# Reading a Three-Helix Binder Against a DUF4177 Protein, One Mutation at a Time

The target is a DUF4177 domain-containing protein from *Persicitalea jodogahamensis*, and the sequence shown may be one domain of it.

Target sequence: MSSYASAQVIMGDVNINDMPEVKICRLVATVKLFSSEVTAIIDYGQEIKQGGKSALLLDAATGKRREFKSLVDAINYMEANGWEFIDSFATTVSNQNLYHYHFRRKEGGK

The binder is an 82-residue minibinder built from three helices.

Starting binder sequence: GPSAEEFRTGFMPLSAVAEDINPDDAPETYAGLKQLAKDLKAAAKDKGYSKADRKDFREWLKATEGYVALYEKIVKKQEANQ

In silico complex, binder last:
Amino acid sequence: MSSYASAQVIMGDVNINDMPEVKICRLVATVKLFSSEVTAIIDYGQEIKQGGKSALLLDAATGKRREFKSLVDAINYMEANGWEFIDSFATTVSNQNLYHYHFRRKEGGK
Amino acid sequence: GPSAEEFRTGFMPLSAVAEDINPDDAPETYAGLKQLAKDLKAAAKDKGYSKADRKDFREWLKATEGYVALYEKIVKKQEANQ
Repeated sequence: MSSYASAQVIMGDVNINDMPEVKICRLVATVKLFSSEVTAIIDYGQEIKQGGKSALLLDAATGKRREFKSLVDAINYMEANGWEFIDSFATTVSNQNLYHYHFRRKEGGK
Repeated sequence: GPSAEEFRTGFMPLSAVAEDINPDDAPETYAGLKQLAKDLKAAAKDKGYSKADRKDFREWLKATEGYVALYEKIVKKQEANQ
């Protein structure tokens, strides 16, 4: 391999890859009607009563929200960053389609 | 109606996007916030939900109404500039 990058799943000041107690997380994705952009939050069990900004998945290089080209692009991002896809489902709340993806941490490669 | 968990996972991403203001999608975010506030308000009064769930709905409603007020100003300013 000609290059190496550190695994990063970053929301606010948190990188869940640095939190070994987090074994499972859920990516909740939305697709905007005006653009092909997919944005996502990561639910790792944190409290969100005041709002979800701290759960918004960020681009580590820019610190801005990470945008994906598709739902599968988001899944592949998580897989590339140390998280194994488990299952998925969709819900609709208040006229919004929400796409849920569960991931398990890839510890020790097993 | 939606379960409390479905409301929670509807509130999380919408509130996250609302706090990360993007003028290009502000009208869409505003519309989503208004619909969520309407649904949370109804759910907070619905005795089919537990008291604990209705308390969560009121907290999320308060936050959502704050975002509605913010986005109303943003969208109206955009309309005035067009």

Structures and binding changes alike are a computational model's predictions; nothing here was measured.

## The site and the starting binder

The target offers a mixed surface. Its strands supply greasy side chains, Val28, Ile41, Val93 and Leu98, with charged Arg26 and Asp43 among them. Around these lie loops carrying Lys32, Gln50, Gly51, Arg65 and Ser94, and a short helix containing Gly52 and Lys53.

Helix 1 of the binder covers most of this. In the starting model, its Phe7 rests against the target's Val93, Phe11 against Ile48, Gln50 and Gly51, and Met12 against Ile41, Asp43 and Ile48. Charges frame the greasy contacts: binder Glu5 pairs with target Arg26, binder Arg8 with Asp43, and binder Asp20 and Asp25 with Arg65. Helix 2 adds Gln35, Leu36 and Asp39 near target Ser94.

Each mutant below is compared with the reference, meaning the best design up to that point.

## The end of helix 1 and the middle of helix 2

Asp20→Trp, applied to this binder, was predicted to yield a looser binder of the target, so the reference stayed as it was. Residue 20 sits in the loop just after helix 1. Asp20 lay against target Leu56 and Arg65 and formed a salt bridge with Arg65. Trp20 still touched Arg65, but the salt bridge and the Leu56 contact were gone. Trp is both uncharged and much bulkier than Asp, and either difference could plausibly account for the loss.

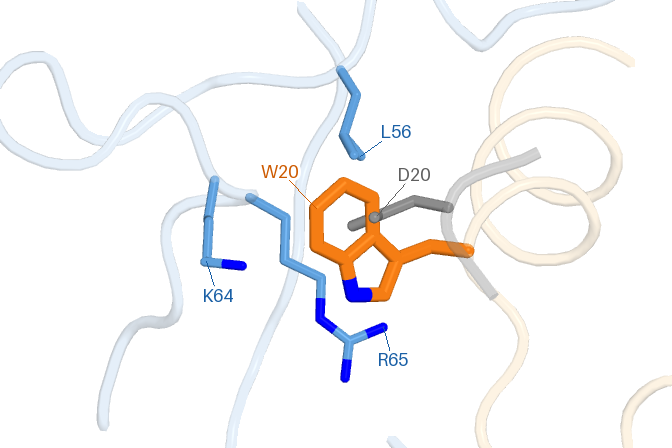
Asp20→Trp in close-up, with the old side chain gray, the new one orange, and target residues Leu56, Lys64 and Arg65 blue. Only one of the repeated predictions is pictured each time, with dashes for its possible hydrogen bonds; only those that persist from model to model count as bonds in the text.

With Ser15→Thr installed, on helix 1, the binder was predicted to prove equivalent to the reference, which was kept. Ser15 hydrogen-bonded to the backbone of target Gly52 and leaned on Gly51. Thr15 kept the hydrogen bond and lost the Gly51 contact. Thr has the same hydroxyl group as Ser plus one methyl, which probably explains why so little changed.

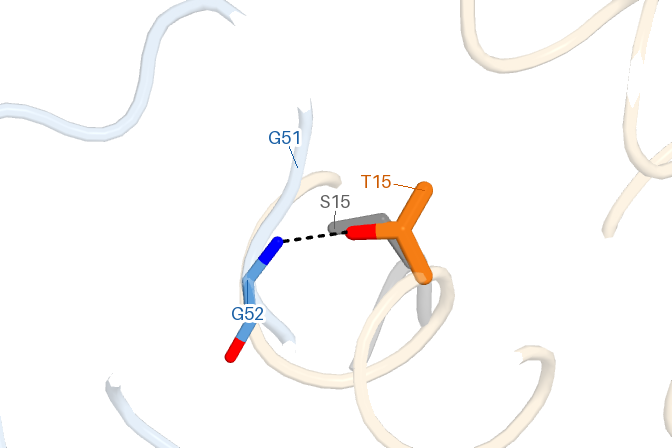
Ser15→Thr beside target residues Gly51 and Gly52.

The binder with Leu36→Tyr, in the middle of helix 2, was a far weaker predicted hit than the reference, and the mutation was dropped. Leu36 rested on target Ser94. Tyr36 held that contact and added Val93, so the contact list grew while the prediction fell sharply. The contacts don't explain this. Tyr is larger than Leu, and a poorer fit is possible, but the model doesn't show one directly.

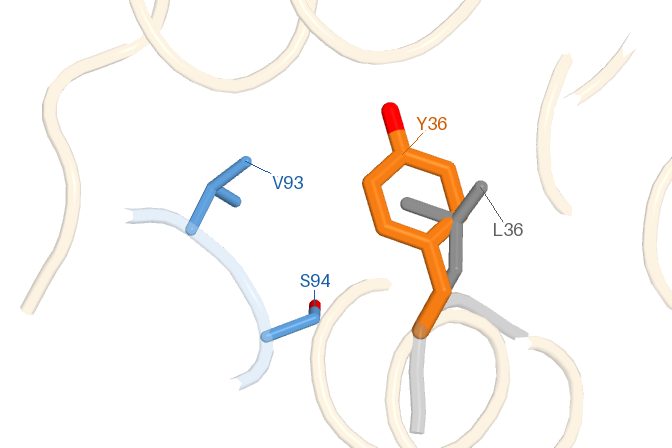
Leu36→Tyr near target residues Val93 and Ser94.

## Helix 3 and the core of helix 1

When Ala63→Lys was introduced, on helix 3, the predicted verdict for binding was improvement, and this mutant became the new reference. Ala63 made only marginal contact with target Gln50, while Lys63 lay firmly against it. Elsewhere, binder Trp60 gained a hydrogen bond to the backbone of target Lys49, and Glu19 gained contact with Gly52. The likely reason is reach: Lys is long enough to cover a polar neighbor that Ala could hardly meet.

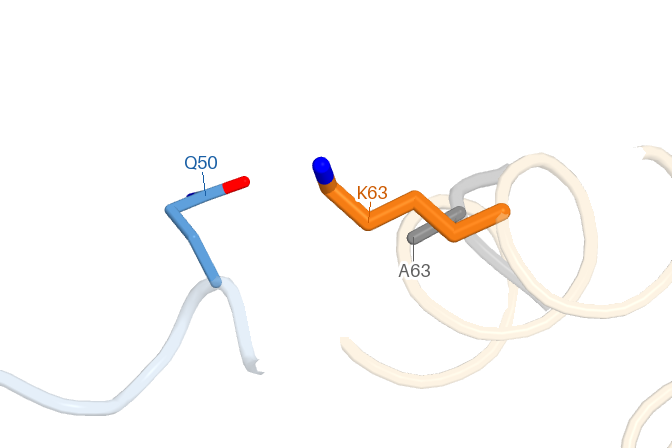
Ala63→Lys facing target residue Gln50.

Pro13→Tyr, applied to this new reference, was predicted to yield an equivalent binder, and the reference was unchanged. Residue 13 is on helix 1, over the target's strands. Pro13 touched Val28 and Ile41; Tyr13 touched Thr30, Ile41 and Leu98. Binder Thr9 also gained a hydrogen bond to Arg26. Against that, Phe11 lost its contact with Gln50, and Glu19 lost both its contact with Gly52 and its hydrogen bond to the backbone of Lys53. Gains and losses may simply have balanced.

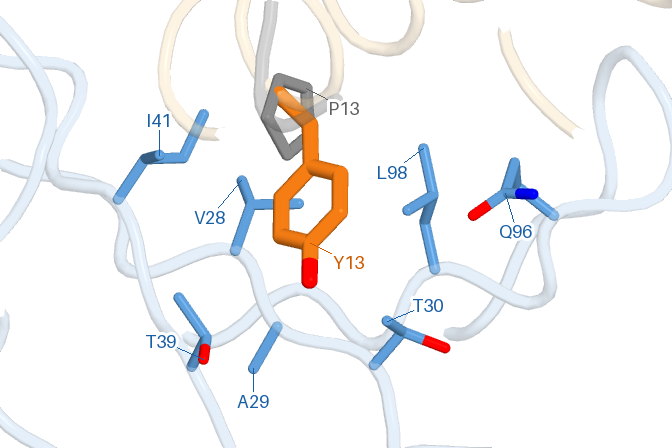
Pro13→Tyr among target residues Val28, Ala29, Thr30, Thr39, Ile41, Gln96 and Leu98.

With Gly10→Leu, Thr29→Ile and Val68→Ala installed together, the binder was predicted to prove far inferior, and the reference stood. On helix 1, Gly10 had grazed target Val93 and Leu98, whereas Leu10 pressed against both and against Gln96. Ile29, on helix 2, came only marginally near Leu33, and residue 68, on helix 3, had no steady target contact before or after. Glu19 lost its hydrogen bond to the backbone of Lys53. With three mutations at once, the drop can't be assigned to any one of them.

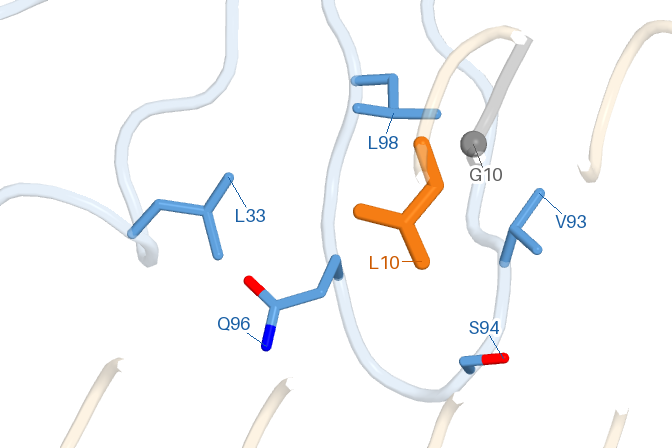
Gly10→Leu, from the triple mutant, near target residues Leu33, Val93, Ser94, Gln96 and Leu98.

The binder with Glu19→Asp, near the end of helix 1, was a predicted hit comparable to the reference, which was retained. Both Glu19 and Asp19 sat against target Gly52 and Lys53 and hydrogen-bonded to the backbone of Lys53. Asp is one carbon shorter but carries the same negative charge, which probably suits the neighborhood of a lysine just as well.

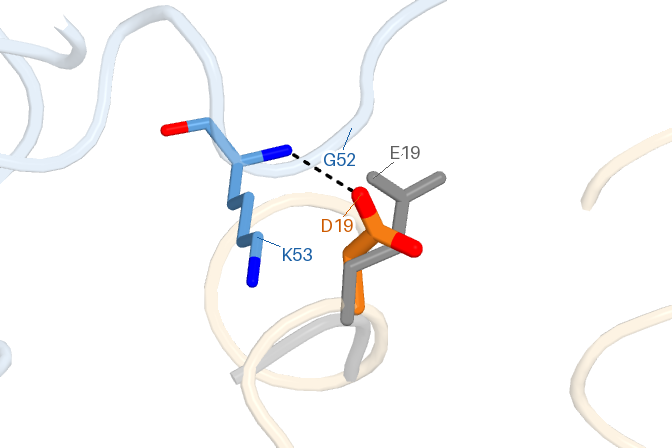
Glu19→Asp beside target residues Gly52 and Lys53.

When Gly10→Leu was introduced alone, the predicted verdict was severe impairment, and the reference held. Leu10 again gained Val93, Gln96 and Leu98, the sort of greasy contact that usually looks favorable. Over on helix 2, however, Leu36 lost its contact with Ser94. Gly has no side chain, so adding Leu may have pushed the helix away from its preferred seat. This mutant shows that Gly10→Leu is enough by itself to cause a large predicted drop in this background.

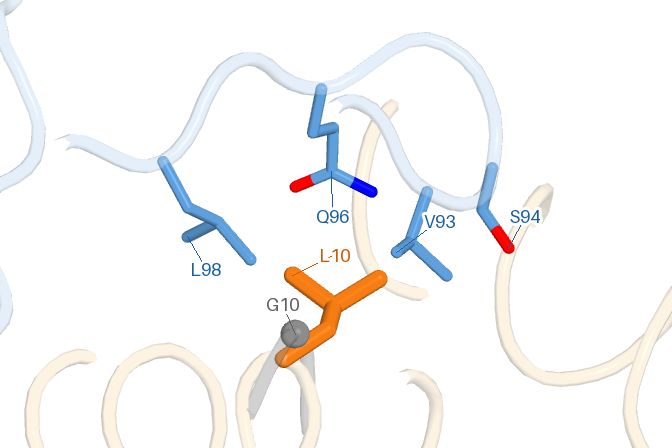
Gly10→Leu near target residues Val93, Ser94, Gln96 and Leu98.

## The acidic loop and the aromatic residues

Glu19→Asp, Asp25→Glu and Phe57→Ile, applied together, were predicted to yield a binder equivalent to the reference, which remained in place. Residue 19 kept its contacts with Gly52 and Lys53. In the loop before helix 2, Glu25 held the salt bridges that Asp25 had made with target Lys32 and Arg65, though it no longer lay snugly against Lys32. Residue 57, on helix 3, touched nothing on the target in either form. Keeping the negative charges at 19 and 25 is a reasonable explanation for the steady result.

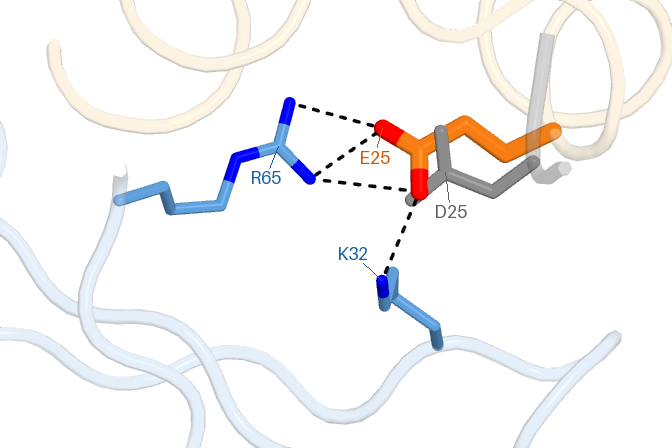
Asp25→Glu, from the triple mutant, near target residues Lys32 and Arg65.

With Phe11→Trp installed, on helix 1, the binder was predicted to prove inferior, so the reference was kept. Phe11 rested on target Gln50 and Gly51, and Trp11 touched the same pair. Away from the mutation, Pro2 lost Val93, and Trp60 lost its hydrogen bond to the backbone of Lys49. Trp is larger than Phe and may fit less comfortably against this loop, but the direct contacts don't settle the matter.

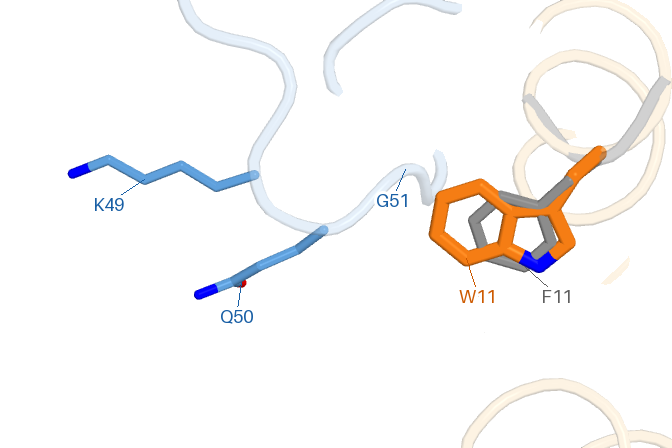
Phe11→Trp near target residues Lys49, Gln50 and Gly51.

The binder with Glu5→Trp, Asp20→Tyr and Trp60→Glu was a far weaker predicted hit than the reference, and none of the three was carried forward. In the reference, Glu5 paired with target Arg26, Asp20 lay against Leu56 and Arg65, and Trp60 hydrogen-bonded to the backbone of Lys49. The model didn't settle on a trustworthy placement for the mutant, so its new contacts can't be read. Losing the charge opposite Arg26 may have hurt, but the three effects can't be separated.

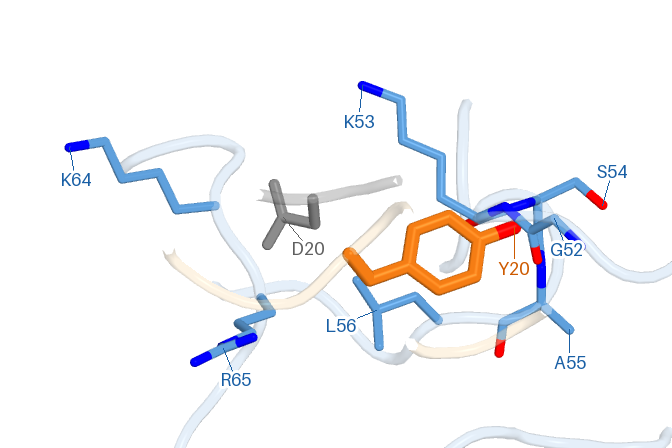
Asp20→Tyr, from the triple mutant, laid onto the earlier design's pose near target residues Gly52, Lys53, Ser54, Ala55, Leu56, Lys64 and Arg65.

## Across helices 1 and 2

When Pro13→Tyr, Glu19→Asp and Leu36→Tyr were introduced together, the predicted verdict was no change, and the reference stayed. Tyr13 touched Val28, Ala29, Thr30, Ile41 and Leu98 and hydrogen-bonded to the backbone of target Thr39. Asp19 kept its place by Gly52 and Lys53, and Tyr36 reached Val93 as well as Ser94. On helix 3, Trp60 lost its hydrogen bond and Lys63 its contact with Gln50. The wider reach of Tyr13 may have offset losses elsewhere, though the combination can't prove it.

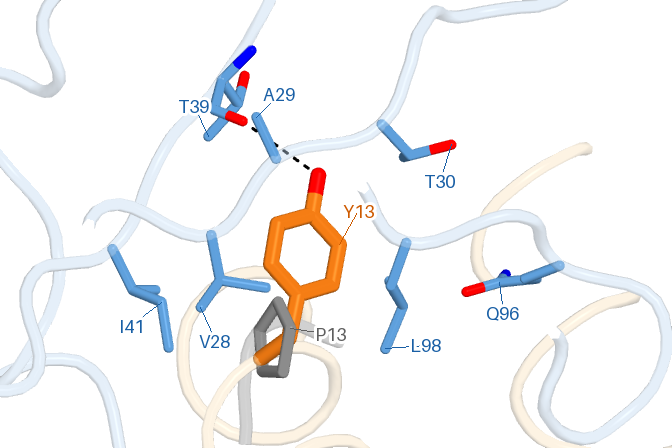
Pro13→Tyr, from the triple mutant, among target residues Val28, Ala29, Thr30, Thr39, Ile41, Gln96 and Leu98.

Glu6→Met, applied to this binder, was predicted to yield a much looser binder, and the reference was unaltered. On helix 1, Glu6 rested against target Thr91. Met6 made only glancing contact with Thr91, Thr92 and Val93. The mutation swaps a charged side chain for a greasy one, and the polar threonines may offer Met little in return.

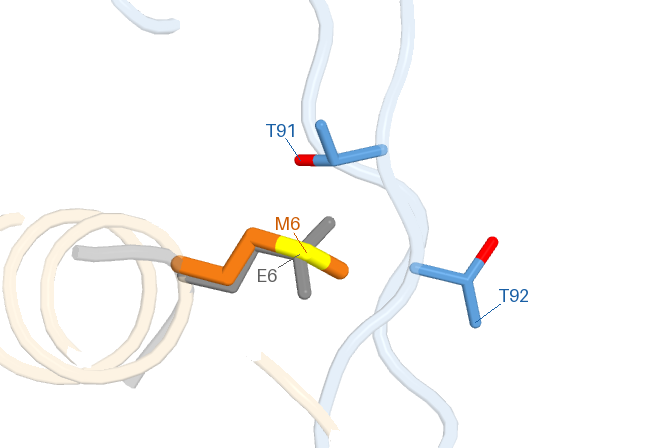
Glu6→Met near target residues Thr91 and Thr92.

With Asp20→Glu installed, the binder was predicted to prove far inferior, and Asp20 was kept. Glu20 still touched Leu56 and Arg65 and made a salt bridge with Arg65, but the hydrogen bond to the Arg65 backbone disappeared. Charge was preserved here, so charge alone can't explain the position. Size is the better guess: Glu, like Trp, is larger than Asp, and this corner may have little room to spare.

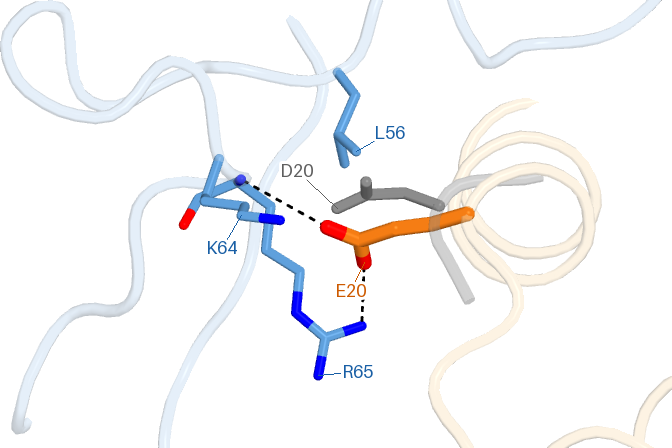
Asp20→Glu near target residues Leu56, Lys64 and Arg65.

The binder with Asp39→Asn, on helix 2, was a far weaker predicted hit than the reference, which was left alone. Both Asp39 and Asn39 hydrogen-bonded to target Ser94 and rested against it. Asn is nearly the same size as Asp but has no charge, so the lost charge is the obvious suspect. The contacts at Ser94 don't show why it should matter so much.

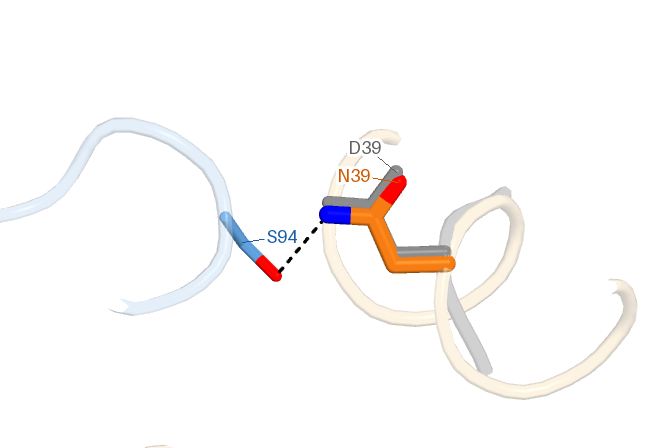
Asp39→Asn beside target residue Ser94.

When Glu19→Lys was introduced, the predicted verdict was severe impairment, and the reference was retained. Glu19 had been against Gly52 and Lys53, with a hydrogen bond to the Lys53 backbone. Lys19 only skimmed Gly52, and Ser15 lost its own hydrogen bond to the Gly52 backbone. Placing a positive side chain near the target's positive Lys53 probably caused repulsion.

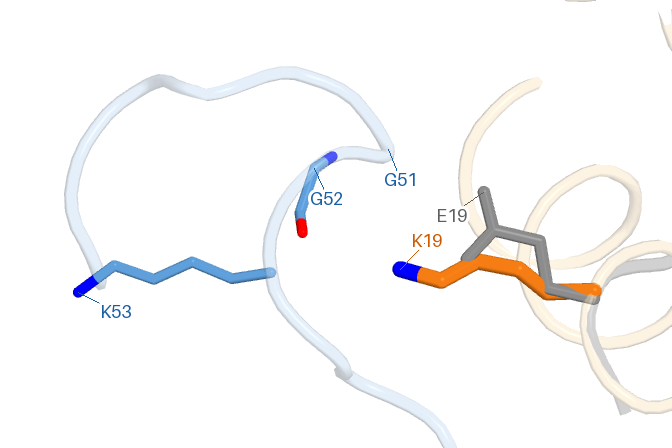
Glu19→Lys near target residues Gly51, Gly52 and Lys53.

## Helix 3's tryptophan and the length of helix 1

Trp60→Phe, applied to this binder, was predicted to yield a looser binder, so Trp60 stayed in the reference. On helix 3, Trp60 hydrogen-bonded to the backbone of target Lys49. Phe60 is also aromatic, but its side chain can't form that bond, and it merely brushed Lys49. The missing hydrogen bond is a plausible reason for the drop.

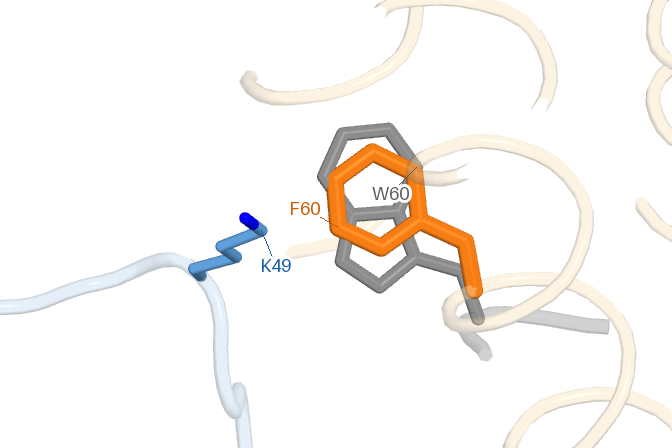
Trp60→Phe beside target residue Lys49.

With Pro2→Phe, Thr9→Lys and Ala16→Lys installed, the binder was predicted to prove far inferior, and the reference was kept. In the reference, Pro2 touched target Val93, Thr9 touched His100, and Ala16 touched Leu56. The mutant's modelled placement was too uncertain to read new contacts from. Two long, charged lysines in helix 1 may have been poorly accommodated, but no single mutation can be blamed.

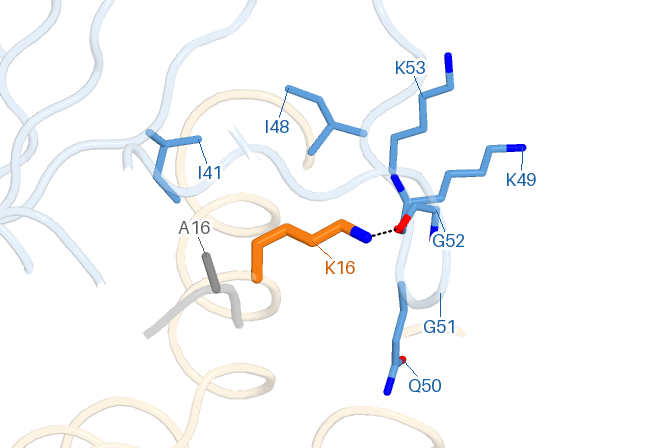
Ala16→Lys, from the triple mutant, near target residues Ile41, Ile48, Lys49, Gln50, Gly51, Gly52 and Lys53.

The binder with Gly10→Leu, Pro13→Tyr and Glu19→Asp was a stronger predicted hit than the reference, and it became the new reference. Leu10 pressed against Val93, Gln96 and Leu98. Tyr13 spread over Val28, Ala29, Thr30, Ile41 and Leu98 and hydrogen-bonded to the backbone of Thr39. Asp19 kept its contact with Lys53 but lost Gly52 and the backbone hydrogen bond. Leu10 and Tyr13 may cover the greasy strands better together, though the share owed to Asp19 is unknown.

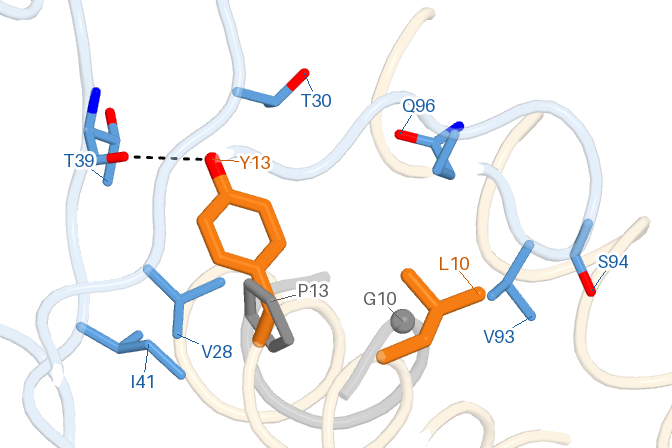
Gly10→Leu and Pro13→Tyr, from the triple mutant, near target residues Val28, Thr30, Thr39, Ile41, Val93, Ser94 and Gln96.

## The finished interface

That last mutant is the best design overall. It differs from the starting binder by Gly10→Leu, Pro13→Tyr, Glu19→Asp and Ala63→Lys, and its binding is predicted to be far better than the start's. The model is confident in its interface, where Lys63 now also hydrogen-bonds to the backbone of target Gln50.

Final binder sequence: GPSAEEFRTLFMYLSAVADDINPDDAPETYAGLKQLAKDLKAAAKDKGYSKADRKDFREWLKKTEGYVALYEKIVKKQEANQ

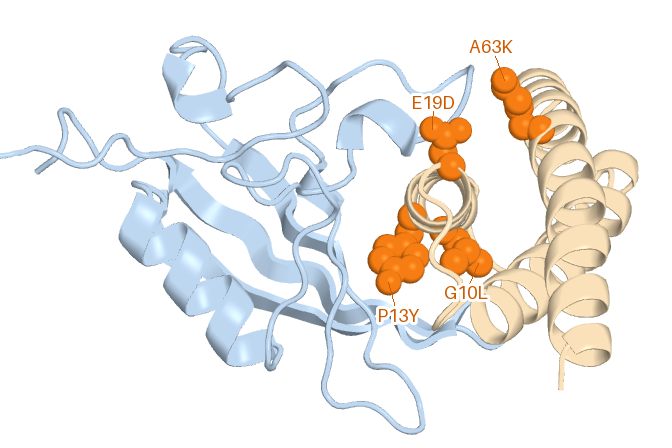
The whole final complex, with the target pale blue, the binder pale orange, and the side chains that differ from the start shown as orange spheres.

## What this target wants from a binder

The predictions favor a helix 1 that lays greasy and aromatic side chains over the target's strands. Phe7, Met12 and Tyr13 cover Val93, Ile41 and their neighbors, and Phe11 covers Ile48 and Gly51; Trp at 11 was predicted to be worse. Leu10 belongs here only with a caveat: alone it was predicted to be harmful, and it helped only alongside Tyr13 and Asp19. Tyr13 and Asp19 were each neutral alone, so which of them makes Leu10 welcome remains open.

Around that core, the predictions favor matched charge. Glu5 faces Arg26, Arg8 faces Asp43, and Asp25 faces Lys32 and Arg65. Position 19, near Lys53, accepts Glu or Asp but not Lys. Position 20, near Arg65, seems to want an acid that is also small, since even Glu was predicted to be much worse. Glu6 and Asp39 are also best left acidic, although the contacts explain that less well.

At the edges, a small hydroxyl side chain at 15 serves the Gly52 backbone, and a long Lys at 63 reaches Gln50. Trp60 looks worth keeping for its hydrogen bond to Lys49, although one equivalent mutant lost that bond. Leu36 is the safer choice beside Ser94: Tyr there was predicted to be much worse alone, and merely neutral in company.

The things to avoid, then, are extra bulk at 20, positive charge beside Lys53, and loss of the acids at 6 and 39. More contacts are also no guarantee: Tyr36 and a lone Leu10 both gained them and were still predicted to bind far less well.